The target was a HicB family protein from Alphaproteobacteria.

Target sequence: MTTSLEYMGCTGSVEFSAEDGVFHGRLLAIRDLVTYEADDRHGLTAAFREAVDDYLALVGEDTQRPHDGATSNDAADTS

Starting binder sequence: SPRMAYFIIYKNDDGLRLRIKFRGDDKLDIFFTKVLREFKKLYREEREEFEESFRRLLKLMKKLFKEDGSITYTQFINIIIAFYELFKEFRRRR

Predicted complex (target, then binder):
Amino acid sequence: MTTSLEYMGCTGSVEFSAEDGVFHGRLLAIRDLVTYEADDRHGLTAAFREAVDDYLALVGEDTQRPHDGATSNDAADTS
Amino acid sequence: SPRMAYFIIYKNDDGLRLRIKFRGDDKLDIFFTKVLREFKKLYREEREEFEESFRRLLKLMKKLFKEDGSITYTQFINIIIAFYELFKEFRRRR
Repeated sequence: MTTSLEYMGCTGSVEFSAEDGVFHGRLLAIRDLVTYEADDRHGLTAAFREAVDDYLALVGEDTQRPHDGATSNDAADTS
Repeated sequence: SPRMAYFIIYKNDDGLRLRIKFRGDDKLDIFFTKVLREFKKLYREEREEFEESFRRLLKLMKKLFKEDGSITYTQFINIIIAFYELFKEFRRRR
């Protein structure tokens, strides 16, 4: 039984919230905050990997912003 | 409640940024939009007291959490953490 997730050089924690019935975690040993959650363990691994992929792309890109019509919340644009 | 979500707070050339992704519940987007709007307002207009500004945002977030009914407690806690970190950057600029 693993107590952490590893992907693309990133390590993430695994916890369970009995109150909400969800698995959740965060990336470890980084200055930025990356959290993820899902309804089951398989979904947690998927959420973790998607979060890592997105995070690495975000911090690796200087000005490449795809037009996303999604409801992404971008706190820095208007602050 | 959404089946999967993640939150990212990171820095780029424009400063501290927030990215949120999830599947399964458009109501979470509505919640974040309302909270983010008030955060931007507080960040730009009310720079006097960190604790008071954060307390006011937290009161709004609690109200929306209770009224919305679509976000989980874990999501609510993660949102609080995200905005607390953003308010720390706000305070540092004073």

All structures and binding outcomes described here were computed predictions, and none was measured in an experiment.

## Mutant 1: Phe7His + Ile8Tyr + Asp29Leu

The starting binder served as the first parent sequence. In its first strand, Phe7 paired backbone to backbone with target Thr35, and Ile8 lay against target Val34, Asp54, Tyr55 and Leu58. Asp29, in its first helix, had no lasting target contact.

The mutant underperformed badly in silico and was dropped. It could not be placed reliably on the target. Tyrosine may have been too bulky for the space Ile8 filled, but no single mutation could be blamed.

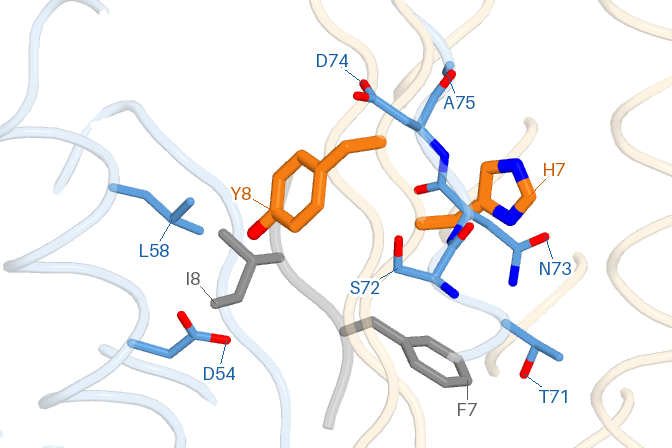
Ile8Tyr and Phe7His overlaid on the parent pose near target Asp54 and Leu58, with old side chains gray, new ones orange and target residues blue. Dashes in these pictures mark polar contacts in a single prediction; a bond that most other predictions lack is treated as absent in the text.

## Mutant 2: Tyr10Asp + Leu18Arg + Gln75Val

Binder Tyr10, in the first strand, rested on target Asp32, Leu58 and Val59. Leu18, in the second strand, grazed target Asp74, and Gln75, in the third helix, hydrogen-bonded to target Glu37.

Together these mutations were expected to hurt severely, and the parent sequence stayed. No dependable binding mode emerged. An aspartate near target Asp32 would probably be repelled, and valine could not supply the glutamine's hydrogen bond, though neither effect was isolated.

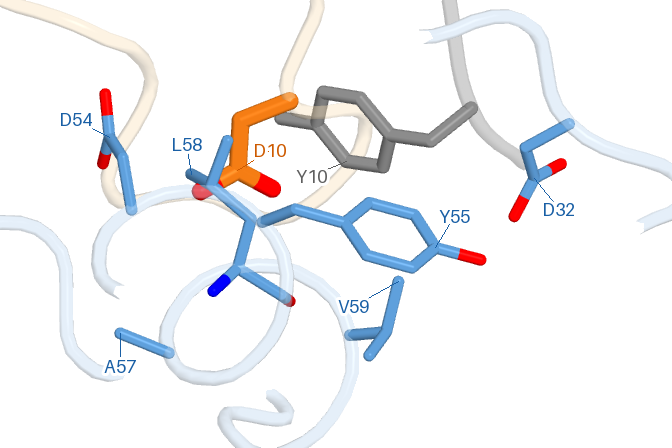
Tyr10Asp overlaid on the parent pose, with target Asp32, Leu58 and Val59.

## Mutant 3: Arg3Gln + Leu16Gln + Lys21Arg

Arg3, in the binder's opening loop, shared a backbone hydrogen bond with target Asp39. Leu16 and Lys21, in its second strand, had no consistent target partner.

Predicted binding weakened sharply, so none was kept. The modelled complex became uncertain, which the old contacts did little to explain, since none involved these side chains.

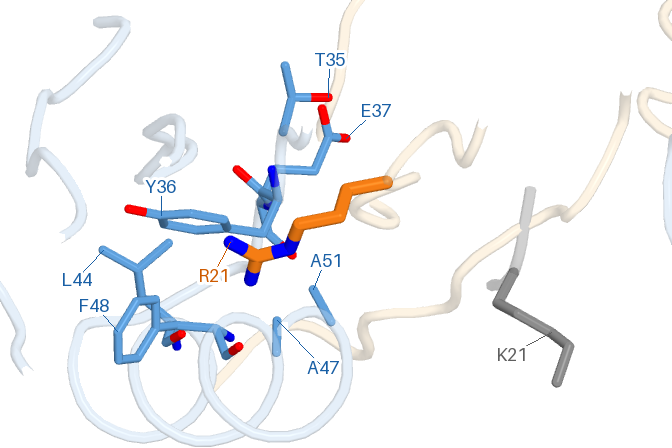
Lys21Arg overlaid on the parent pose, with target Tyr36, Glu37 and Ala47.

## Mutant 4: Tyr6Leu

From the binder's first strand, Tyr6 reached both Tyr36 on the target's strand and Glu50, Ala51 and Asp54 on its helix. It also hydrogen-bonded to that aspartate.

Leucine was predicted to weaken binding and was rejected. The mutant had no trustworthy placement. A smaller side chain with neither ring nor hydroxyl probably could not span the strand and helix while also bonding to target Asp54.

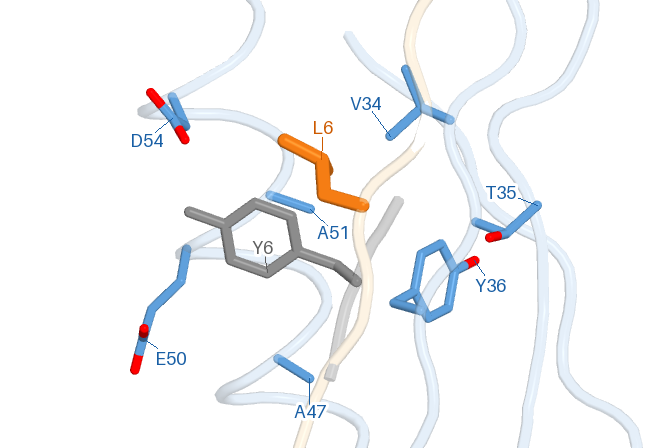
Tyr6Leu overlaid on the parent pose among target Tyr36, Glu50, Ala51 and Asp54.

## Mutant 5: Thr74Val

Thr74, near the start of the binder's third helix, bonded to target Asp20 through both backbone and side chain, and leaned on target His24.

This mutant outperformed in silico and became the parent sequence. Val74 gave up the side-chain bond but kept the backbone one, and nestled against target Val22 as well as His24. The binder shifted, bringing its Ala5 against target Glu37. Valine has nearly threonine's shape, with a methyl in place of the hydroxyl, so nonpolar contact appeared to be worth more here than the hydrogen bond.

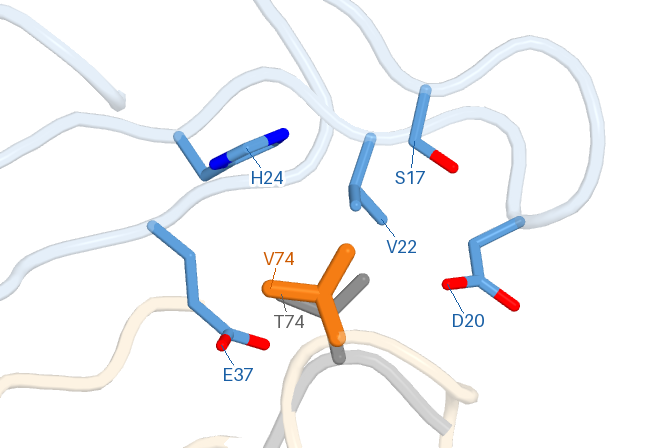
Thr74Val beside target Asp20, Val22 and His24.

## Mutant 6: Lys11Leu

Lys11, late in the binder's first strand, only brushed target Asp32.

The mutation was expected to hurt a great deal and was not retained. No reliable complex was predicted. So faint a contact did not explain so large a loss, although removing a positive charge near an acidic surface may have contributed.

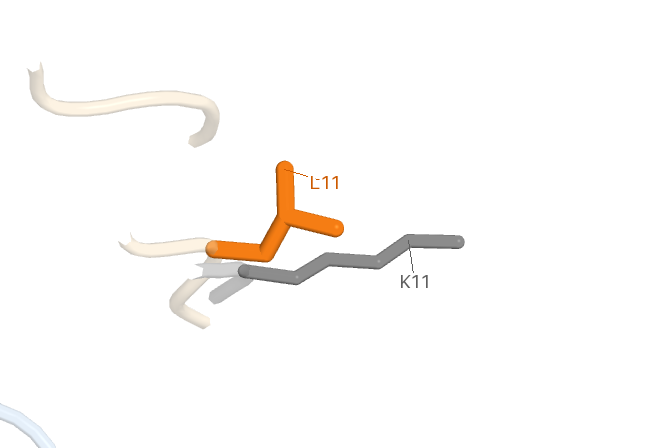
Lys11Leu overlaid on the parent pose, with no target residue near enough to be drawn.

## Mutant 7: Arg17Gln

In the parent sequence, Arg17 of the binder's second strand lay against target His67.

Predicted binding was essentially unchanged, and arginine stayed. Gln17 found no regular partner, and the binder moved on the target. The contact with target His67 therefore seemed to contribute little.

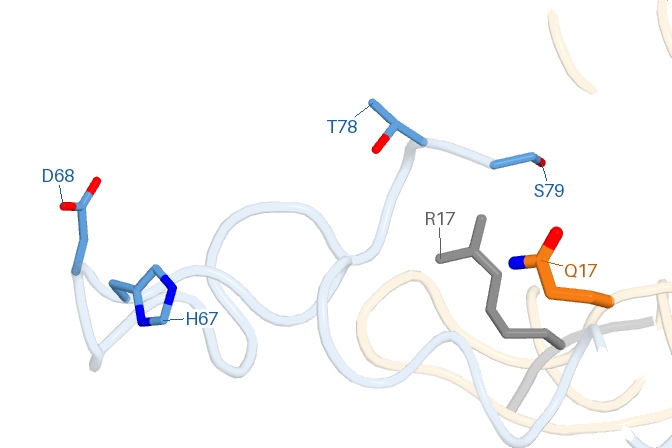
Arg17Gln with target His67, Asp68, Thr78 and Ser79.

## Mutant 8: Phe7Lys + Arg17Lys + Lys21Arg

Binder Phe7 paired with the backbone of target Thr35, Arg17 touched target His67, and Lys21 by now formed a salt bridge with target Glu50.

In silico, the combination underperformed by a wide margin and was discarded. Its position on the target was unresolved. Lysine at position 7 was the most drastic chemical change and may have removed useful hydrophobic packing. However, Lys21Arg had also been in mutant 3 and remained a suspect.

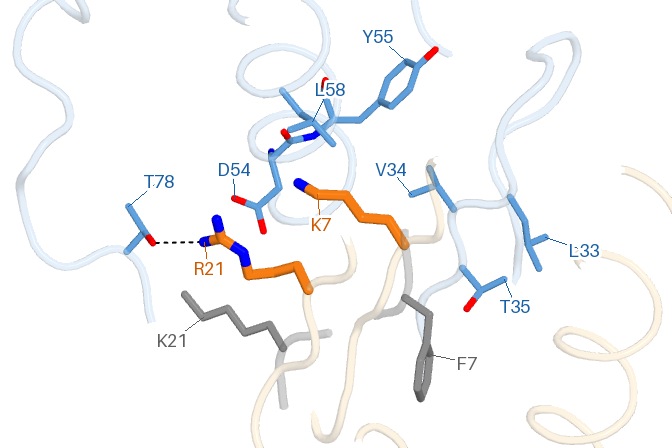
Phe7Lys and Lys21Arg with target Leu33, Thr35 and Asp54.

## Mutant 9: Lys21Thr

This mutation changed only the binder's second-strand lysine, which was paired with target Glu50.

It was expected to hurt binding, and Lys21 remained. Thr21 made just a glancing contact with target Asp54, and binder Ala5 came away from target Glu37. The likely cost was the salt bridge, which a short, neutral side chain could not replace.

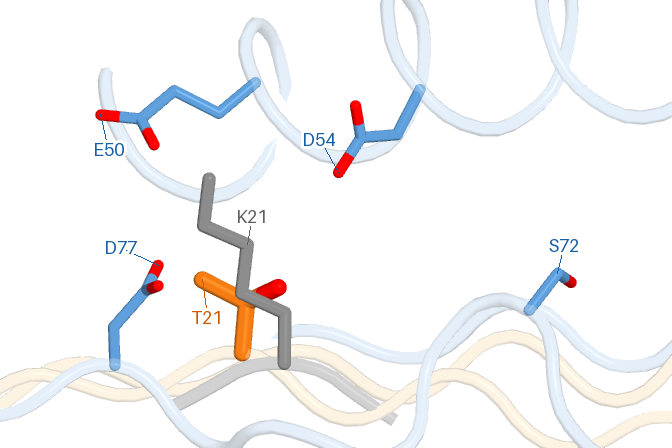
Lys21Thr near target Glu50 and Asp54.

## Mutant 10: Ile9Leu

Ile9, in the binder's first strand, met target Leu33 through both backbone pairing and side-chain packing.

Leucine was predicted to strengthen binding and entered the parent sequence. It made the same contacts, so these did not explain the gain. Moving the branch point away from the backbone may have allowed a more comfortable fit.

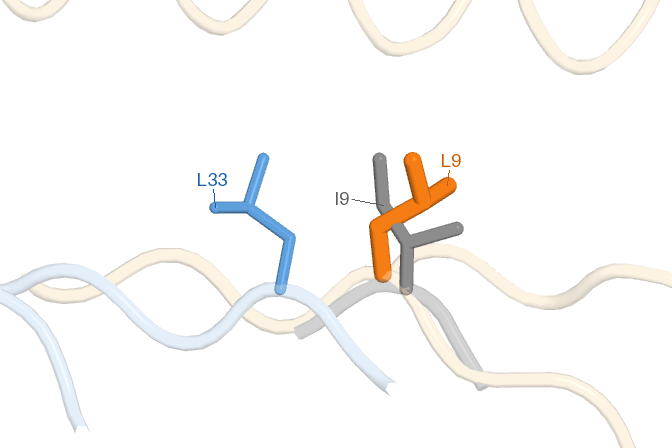
Ile9Leu next to target Leu33.

## Mutant 11: Lys11Leu + Asn12Gln + Arg19His

The backbone of binder Lys11 now bonded to target Asp32, and the neighbouring Asn12 hydrogen-bonded to target Asp62. Arg19, in the second strand, lay across target Asp54 and Leu58 and formed a salt bridge with the former.

A large loss of binding was predicted, and the parent sequence stood. Leu11 kept the backbone bond, Gln12 merely skimmed target Leu58, and His19 retained the packing but traded the salt bridge for a hydrogen bond. Binder Asn78 lost its bond to target Thr35, while binder Ala82 gained contact with target Leu33. Reduced positive charge was a plausible cause, but Lys11Leu had already done poorly alone, so the other mutations could not be judged.

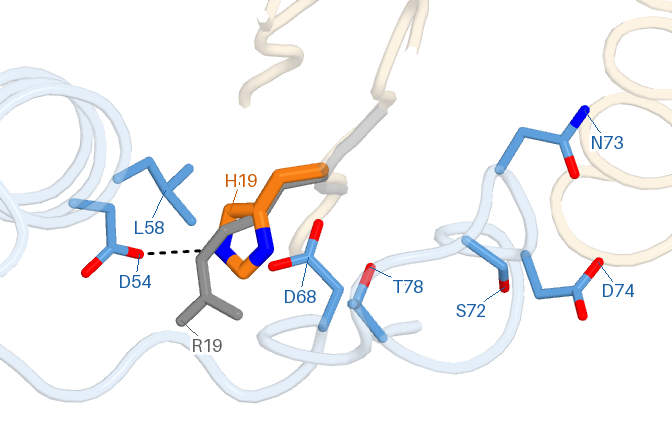
Arg19His near target Asp54 and Leu58.

## Mutant 12: Thr72Ala + Gln75Met + Asn78Gln

Thr72, in the loop before the binder's third helix, touched target Asp20 and hydrogen-bonded to target Glu37. Within that helix, Gln75 bonded to the same glutamate and Asn78 to target Thr35.

This set underperformed heavily in silico and was left behind. Ala72 bonded to target Glu37 only through its backbone, Met75 simply rested on it, and Gln78 had no stable contact. Binder Tyr73 also lost its backbone bond to target Asp20. Stripping these polar interactions probably outweighed gains elsewhere, such as a bond from binder Tyr10 to target Asp62.

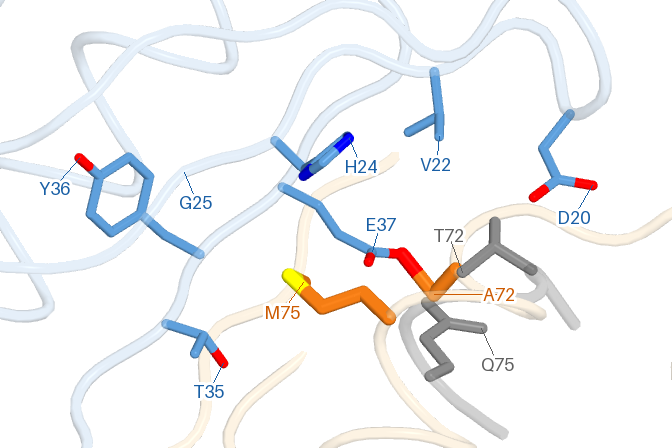
Thr72Ala and Gln75Met with target Asp20, Val22 and Glu37.

## Mutant 13: Phe7Leu + Tyr10Arg + Gln75Met

Binder Phe7 was paired with target Thr35, Tyr10 sat against target Asp32 and Leu58, and Gln75 hydrogen-bonded to target Glu37.

The mutations were expected to help, and all were carried forward. Leu7 kept the backbone pairing and touched target Leu33, while Met75 lay on target Glu37 without a hydrogen bond. Arg10 contacted target Val59 and formed salt bridges with target Asp32 and Asp62. As the pose adjusted, binder Arg17 reached target Leu58 and Glu61.

Better charge matching was an attractive explanation, consistent with the poor showing of the mutant containing Tyr10Asp, but Tyr10Arg was not tested alone. Gln75Met was at least tolerable in this company.

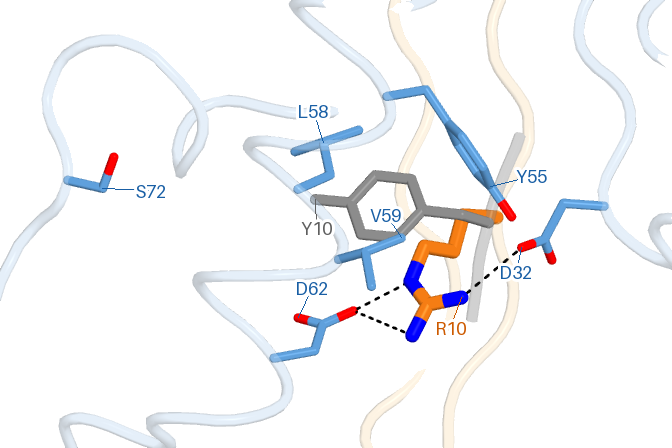
Tyr10Arg among target Asp32, Val59 and Asp62.

## Mutant 14: Arg3Lys

Binder Arg3 held target Asp39 through its backbone alone.

The swap made no appreciable difference in silico, so the parent sequence was kept. Lys3 preserved the backbone pairing and the positive charge, which probably made the two residues interchangeable.

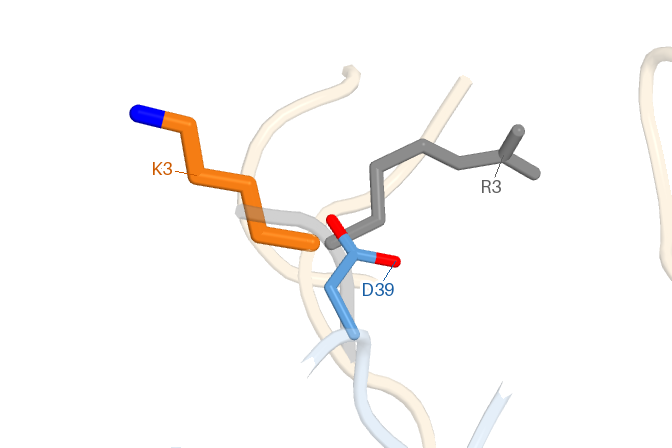
Arg3Lys beside target Asp39.

## Mutant 15: Met4Ser + Asn12Gln + Ile79Leu

At one end of the binder's first strand, Met4 covered target Ala38, Ala46 and Ala47. At the other, Asn12 hydrogen-bonded to target Asp62. Ile79, in the third helix, had no persistent target contact.

Predicted binding strengthened, making this the new parent sequence. Ser4 touched only target Ala38, Gln12 added packing to its bond with target Asp62, and Leu79 stayed off the interface. Methionine's broader contact was apparently dispensable. The gain could have come from glutamine's reach, serine's small size or packing within the binder.

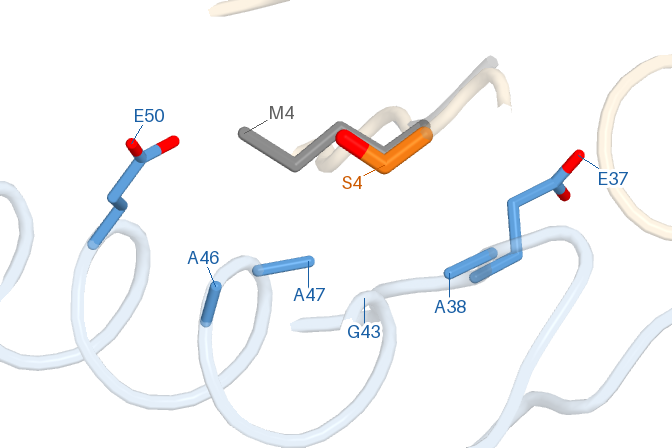
Met4Ser near target Ala38, Ala46 and Ala47.

## Mutant 16: Glu45Leu + Asn78Gln + Arg93Lys

Binder Asn78 touched and hydrogen-bonded to target Thr35. Glu45 and Arg93, in the binder's first and third helices, had no regular target partners.

These mutations were predicted to weaken binding greatly and were not adopted. Gln78 still touched target Thr35 but lost the hydrogen bond, and binder Thr72 no longer packed against target Glu37. Glutamine had missed this bond in mutant 12 too, suggesting that it was too long for the site. Effects of the other mutations on the fold could not be excluded.

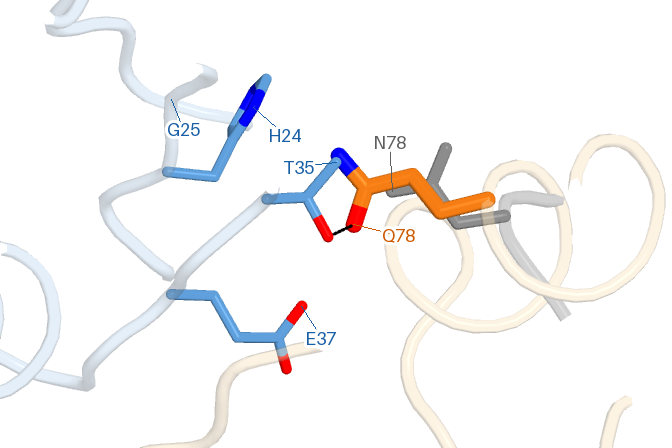
Asn78Gln with target His24, Thr35 and Glu37.

## Mutant 17: Arg19His + Arg23Asn + Phe39Ser

From the binder's second strand, Arg19 and Arg23 formed salt bridges with target Asp54 and Glu50, respectively. Phe39, in its first helix, made no sustained target contact.

The mutant fell far short of the parent sequence in silico and was set aside. His19 scarcely reached target Asp54, and Asn23 had no partner. The pose shifted, and binder Arg17 lost a salt bridge to target Asp62. Losing charge pairs along the acidic helix was the likeliest cause, although Phe39Ser might also have loosened the binder's fold.

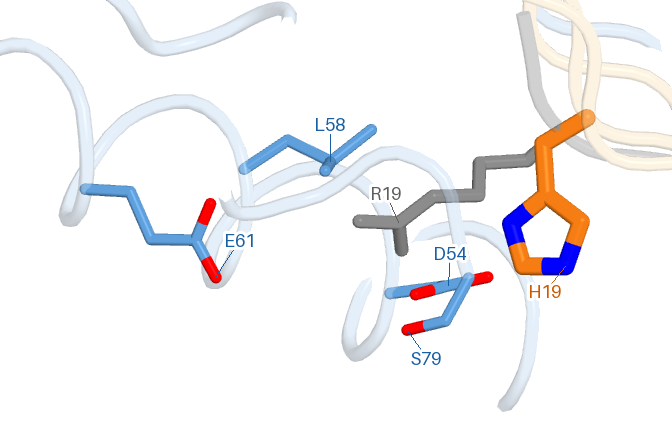
Arg19His with target Asp54, Leu58 and Glu61.

## The resulting design

The best design was mutant 15, which carried Met4Ser + Phe7Leu + Ile9Leu + Tyr10Arg + Asn12Gln + Thr74Val + Gln75Met + Ile79Leu. It far outperformed the starting binder in silico, and its interface was predicted with confidence.

Final binder sequence: SPRSAYLILRKQDDGLRLRIKFRGDDKLDIFFTKVLREFKKLYREEREEFEESFRRLLKLMKKLFKEDGSITYVMFINLIIAFYELFKEFRRRR

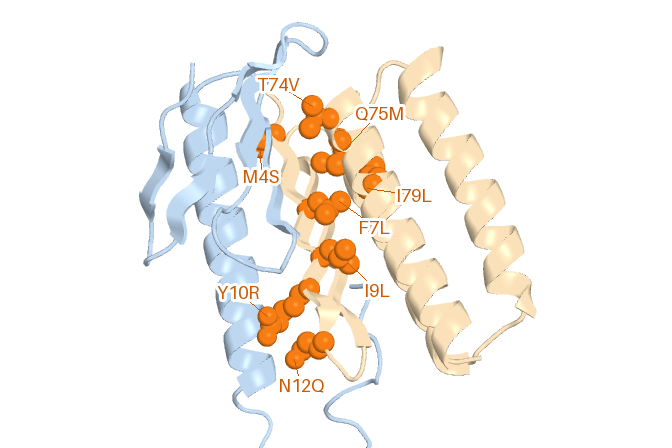
The whole final complex, with the target pale blue, the binder pale orange and side chains that differ from the start as orange spheres.

## What the predictions favored

The predictions favored a binder that extended the target's sheet, with the backbones of binder positions 3, 5, 7 and 9 paired to target Asp39, Glu37, Thr35 and Leu33. Leucine suited position 9 and was accepted at 7, while position 3 took either arginine or lysine. Binder Tyr6 and Ile8 bridged the target's strand and helix, with direct support for tyrosine over leucine at 6 and only indirect support for a compact hydrophobic residue at 8.

Around that strand, long, positive side chains matched the acidic surface. Binder Arg10 paired with target Asp32 and Asp62, Arg19 with target Asp54, and Arg23 with target Glu50. Binder Arg17 ended up paired with target Glu61, Asp62 and Asp77, though it had been replaceable in an earlier pose. Contacts with the target's C-terminal tail varied between designs and looked less dependable.

At the binder's third helix, the preferred pattern was a small nonpolar residue at 74 against target His24, flanked by short hydrogen-bonding side chains: Thr72 for target Glu37 and Asn78 for target Thr35.

The clearest changes to avoid were Tyr6Leu, Lys11Leu and Lys21Thr, each predicted to weaken binding on its own. With less certainty, because they came only in combinations, the predictions also disfavored polar or charged residues at binder position 7, a bulky ring at 8, an acid at 10, glutamine at 78, and removal of the arginines at 19 and 23.